The target was YybR, a putative bacterial helix-turn-helix transcriptional regulator. Its binding site was largely helical, with contributions from neighbouring loops and the C-terminal tail.

Target sequence: MTATEPARAAQPTVIDPSLLGEGCPTRRLLRLVGDKWTPIVLYCLSAGECRFGELHRLIPDISKKVLTQVLRKLEADGLVLRTINAGNVPTTTYRLTEAGHRLHEPVAMLCRWAEQNADVLAGYEPR

The starting design was a 64-residue minibinder with two helices: SEEEELERTMEGLREFLEEILEEALAQVPDEDAEFLREVFRILMNSALDLFRFLFYRRRRRRRR

All structures were predicted, and each effect was computed by comparing modelled interfaces rather than measured. Mutated residues below belong to the binder, and their contact partners to the target.

## Trial 1: Thr9→Phe

Thr9, in the binder's first helix, rested against target Ala118 and Leu121 and hydrogen-bonded to the Ala118 backbone. Checked in silico, Thr9→Phe looked like a downgrade. Phenylalanine kept both neighbours but lost the hydrogen bond, and binder Arg8 and Glu15 parted from target Ala122 and Pro126, respectively. The ring was probably too bulky for the helix to stay seated.

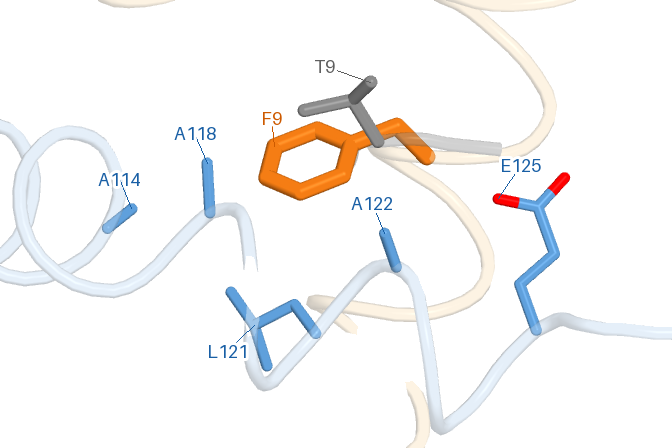
Thr9→Phe near target Ala118, Leu121 and Ala122, with the old side chain gray, the new one orange and target residues blue. Only one of the repeated predictions is pictured each time, with dashes for its possible hydrogen bonds; the description keeps to bonds found in a majority of the models.

## Trial 2: Leu54→Lys

Leu54, in the second helix, lay against target Tyr43. Leu54→Lys registered as a predicted improvement and became the incumbent. Lysine retained Tyr43 and added a salt bridge to target Glu115, while binder Phe53 also reached Tyr43. Its hydrocarbon stem apparently stood in for leucine while delivering a complementary charge.

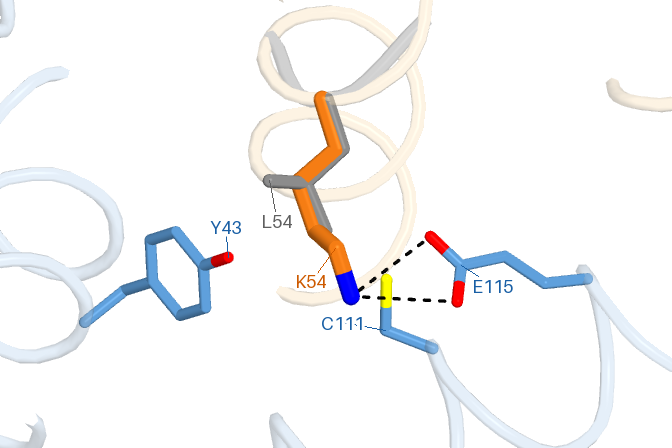
Leu54→Lys with target Tyr43, Cys111 and Glu115.

## Trial 3: Leu50→Asn

Leu50 contacted target Tyr43 and Cys111. The Leu50→Asn variant was predicted to bind far worse than the incumbent. It could not be placed reliably on the target, leaving its contacts unknown. Burying a polar amide in this hydrophobic patch would plausibly cost hydration without restoring leucine's packing.

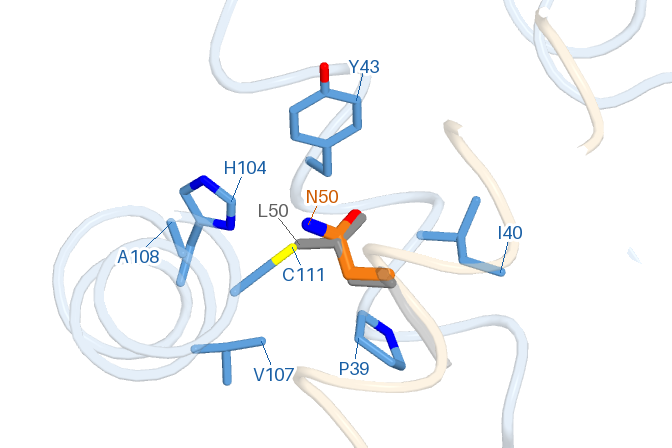
Leu50→Asn laid onto the earlier design's pose, near target Tyr43, Val107 and Cys111.

## Trial 4: Thr9→Ile + Ile42→Ala

Thr9 still touched target Ala118 and Leu121, while Ile42 met Leu32 and Val33. With Thr9→Ile + Ile42→Ala, modelled binding rose, and both mutations joined Lys54 in the incumbent. Ile9 gave up the backbone hydrogen bond but extended its packing to Ala122; Ala42 only grazed Leu29, Leu32 and Val33. Binder Phe35 and Val39 gained target Leu30, although binder Arg57 left target Tyr43. Isoleucine may have fitted where phenylalanine was too large, or alanine may have let the second helix settle closer, but neither was tested alone.

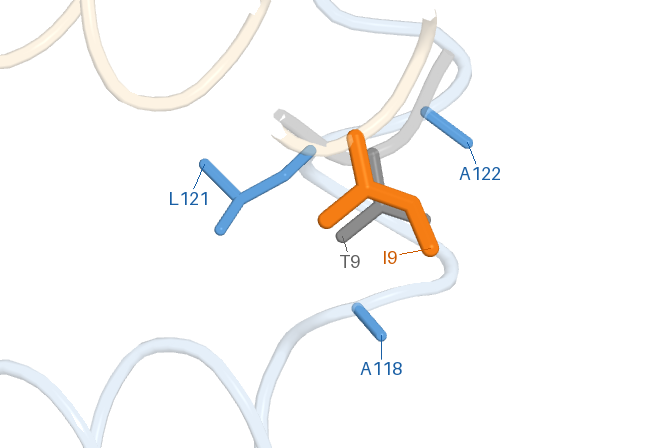
Thr9→Ile with target Ala118, Leu121 and Ala122.

## Trial 5: Phe35→Arg

Phe35 lay across target Leu20, Thr26, Arg27 and Leu30. In silico, Phe35→Arg looked neutral, and the incumbent stayed. Arginine made no lasting contact, so the contacts did not explain why losing the ring was tolerated.

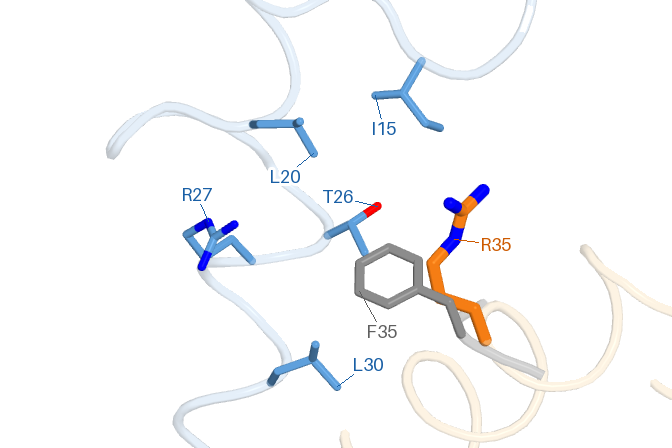
Phe35→Arg near target Leu20, Thr26, Arg27 and Leu30.

## Trial 6: Leu36→Asp + Phe51→Leu

Leu36 touched target Ile15, and Phe51 covered Cys111, Ala114 and Glu115. Leu36→Asp + Phe51→Leu produced essentially no predicted change from the incumbent and was not retained. Asp36 had no stable partner and Leu51 lost Ala114, while binder Arg57 regained its packing and hydrogen bond with target Tyr43. These changes may have offset one another or each mattered little.

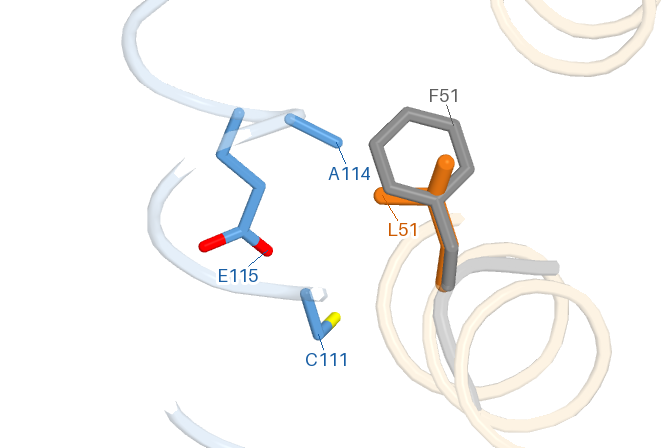
Phe51→Leu with target Cys111, Ala114 and Glu115.

## Trial 7: Leu13→Phe + Ser46→Ala

Leu13 sat against target Trp113, Ala114 and Leu121, and Ser46 against Leu32, Pro39 and Val107. The Leu13→Phe + Ser46→Ala variant was predicted to bind about as well, leaving the incumbent in place. Both positions kept their partners. Phe13 and binder Leu43 reached target Leu110, while binder Phe35 lost Leu30. There seemed to be room for a ring at position 13, without evident benefit.

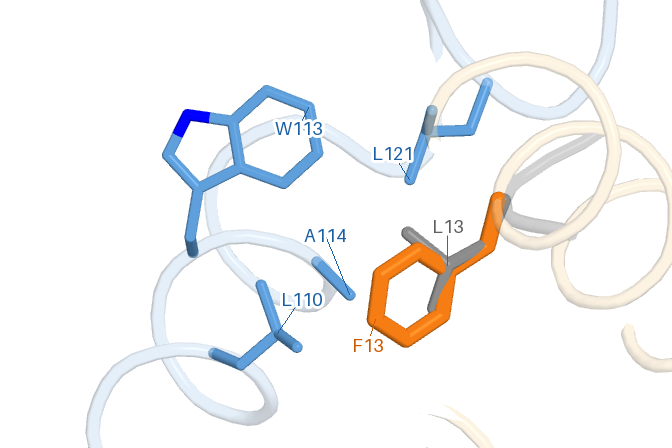
Leu13→Phe with target Leu110, Trp113, Ala114 and Leu121.

## Trial 8: Glu19→Asp

Glu19 hydrogen-bonded to target Tyr124 and leaned on it and Pro126. When Glu19→Asp was tried, modelled binding held steady, and the incumbent remained. The shorter acid kept the hydrogen bond and traded its packing for another, to the Arg127 backbone; binder Phe16 also gained Leu121. The exchange appeared roughly even.

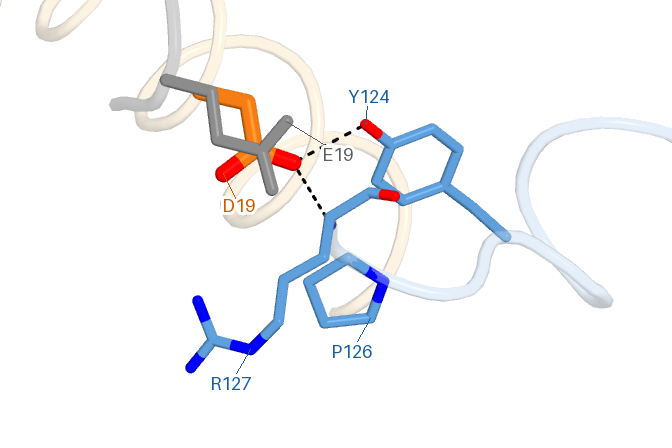
Glu19→Asp with target Tyr124, Pro126 and Arg127.

## Trial 9: Phe53→Tyr

Phe53 nestled among target Ile40, Tyr43, Cys44 and Ile59. Checked computationally, Phe53→Tyr looked equivalent and was not adopted. Tyrosine preserved those contacts and hydrogen-bonded to the Leu58 backbone. Packing lost by binder Phe35, Glu38 and Leu50 may have cancelled any gain.

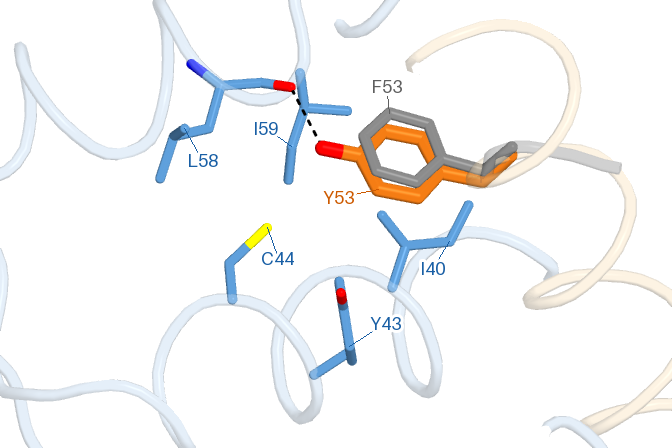
Phe53→Tyr with target Ile40, Tyr43, Cys44, Leu58 and Ile59.

## Trial 10: Glu15→Ala + Ser46→Ala

Glu15 rested on target Tyr124 and Pro126, and Ser46 on Leu32, Pro39 and Val107. Glu15→Ala + Ser46→Ala was computed to be about level with the incumbent, which stood. Both alanines kept these partners, though binder Glu19 lost Pro126. Neither the carboxylate nor the hydroxyl seemed essential.

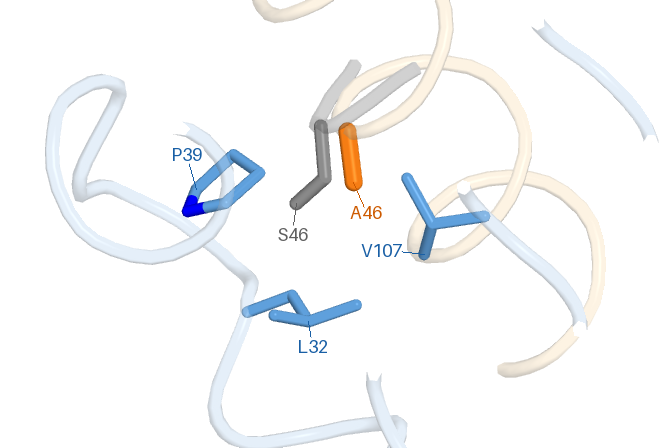
Ser46→Ala with target Leu32, Pro39 and Val107.

## Trial 11: Leu36→Met

Leu36 contacted only Ile15, in a target loop. The Leu36→Met variant was expected to bind about as well and was set aside. Methionine, like aspartate earlier, found no persistent partner, suggesting that the Ile15 contact contributed little.

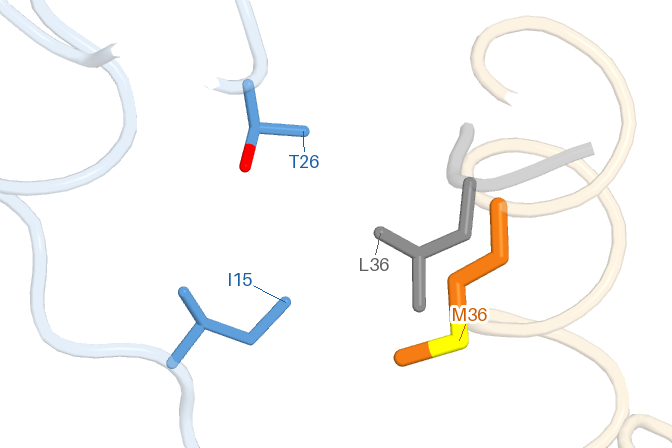
Leu36→Met near target Ile15 and Thr26.

## Trial 12: Glu15→Ala + Phe53→Tyr

Glu15 adjoined target Tyr124 and Pro126, while Phe53 met Ile40, Tyr43, Cys44 and Ile59. With Glu15→Ala + Phe53→Tyr, predicted binding held steady, and the incumbent was kept. Both positions retained their neighbours, and Tyr53 now touched Leu58 as well as bonding to its backbone. That bond perhaps only repaid the cost of removing water from the hydroxyl.

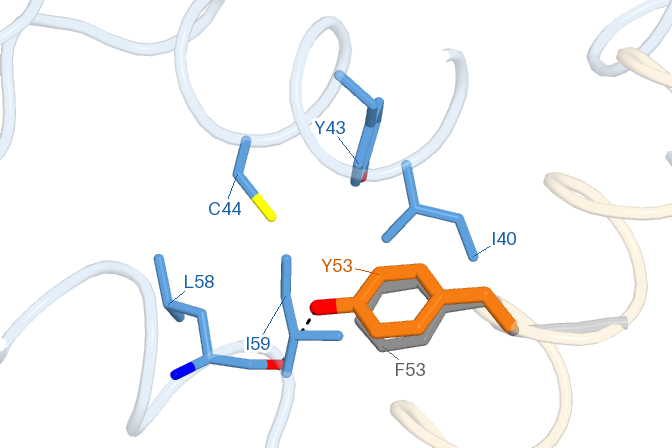
Phe53→Tyr among target Ile40, Tyr43, Cys44, Leu58 and Ile59.

## Trial 13: Gly12→Arg

Gly12 lightly brushed target Leu121 and Tyr124. In silico, Gly12→Arg looked like a step down from the incumbent. Arginine hydrogen-bonded to the Tyr124 backbone, but binder Arg8, Ile9 and Glu15 lost target Ala122, Leu121 and Tyr124, respectively. The long side chain probably wedged the first helix away.

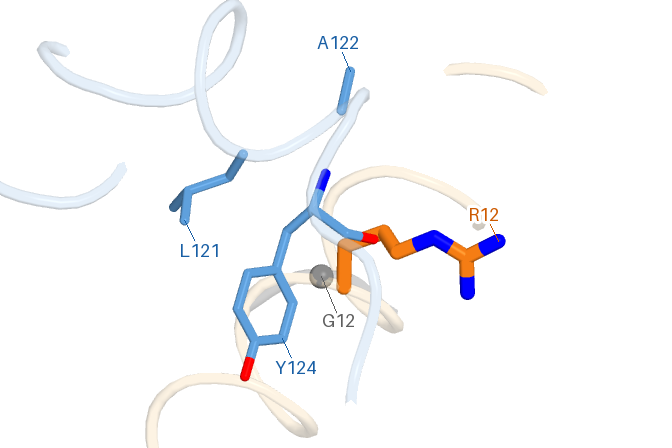
Gly12→Arg near target Leu121, Ala122 and Tyr124.

## Trial 14: Ser46→Arg

Ser46 was bordered by target Leu32, Pro39 and Val107. Ser46→Arg gave a large predicted regression from the incumbent. Arginine lost Leu32, reached Val33 and Lys36, and bonded to the Val33 backbone. Meanwhile, binder Leu43 left target Pro106 and Val107, and binder Glu38 left Leu30. A bulky, charged group in this tight, mostly nonpolar space likely disrupted the surrounding packing.

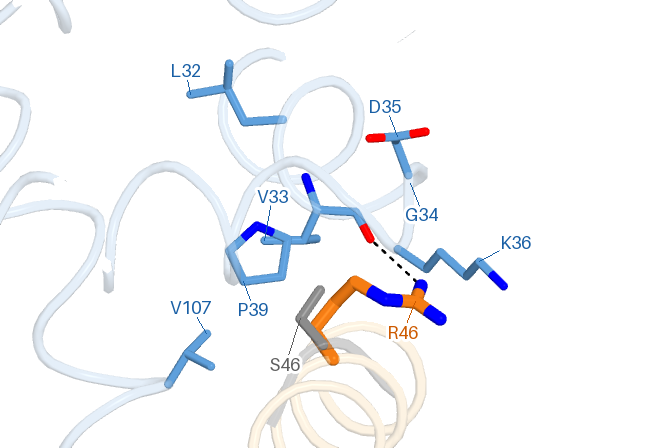
Ser46→Arg with target Leu32, Val33, Lys36, Pro39 and Val107.

## Trial 15: Lys54→Glu

Lys54 lay along target Tyr43 and paired with Glu115. The Lys54→Glu variant was predicted to bind worse than the incumbent. Glutamate still touched Tyr43 and even hydrogen-bonded to it, but placed a negative charge beside Glu115; binder Glu19 and Leu50 also lost packing. Together with the leucine comparison, this suggested that charge complementarity mattered here.

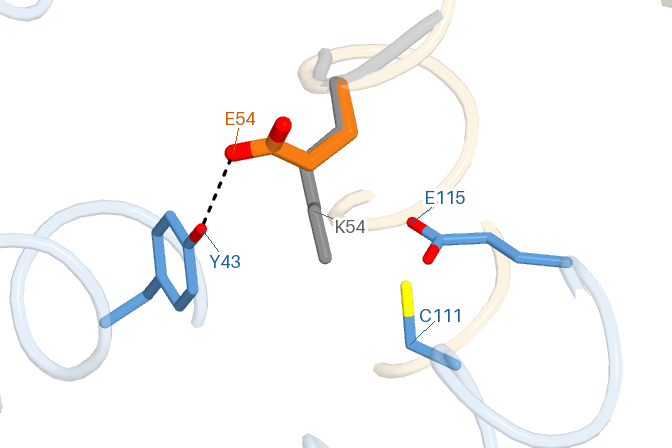
Lys54→Glu with target Tyr43, Cys111 and Glu115.

## Trial 16: Ser46→Thr

The incumbent's Ser46 touched target Leu32, Pro39 and Val107. When Ser46→Thr was tried, modelled binding dropped. Threonine lost Leu32, binder Phe35 and Glu38 lost target Leu30, and binder Val39 lost Thr26. Since alanine had been tolerated in paired mutations, even one added branch probably crowded this site.

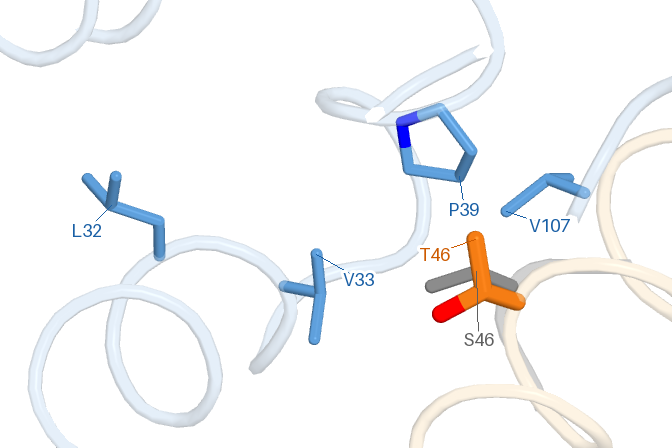
Ser46→Thr near target Leu32, Val33, Pro39 and Val107.

## The resulting design

The best predicted design came from trial 4 and carried Thr9→Ile + Ile42→Ala + Leu54→Lys. It ranked above the starting design, and its interface was modelled with confidence.

Final sequence: SEEEELERIMEGLREFLEEILEEALAQVPDEDAEFLREVFRALMNSALDLFRFKFYRRRRRRRR

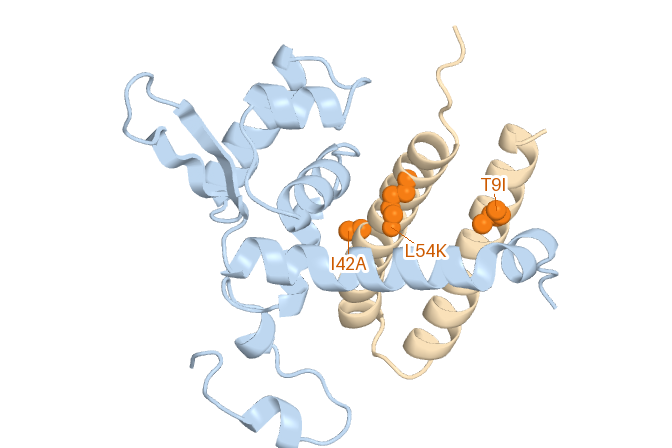
The final complex, with the target pale blue, the binder pale orange and side chains differing from the start as orange spheres.

The predictions favored a closely fitted hydrophobic interface with complementary charge at its edge. On the binder's second helix, this meant nonpolar Leu50 against target Tyr43, Val107 and Cys111, serine or alanine at 46, and lysine at 54 facing target Glu115. Phenylalanine or tyrosine served at 53. On the first helix, they favored glycine over arginine at 12 and supported a nonpolar face of Ile9, Leu13, Phe16 and Leu17, although Ile9 was tested only with Ala42 and the last two were never varied. Binder positions 15, 19, 35 and 36 tolerated the substitutions tried. The predictions argued against a polar residue at 50, branching or bulk at 46, an acid at 54, a large ring at 9 and a long side chain at 12, even where a new hydrogen bond formed.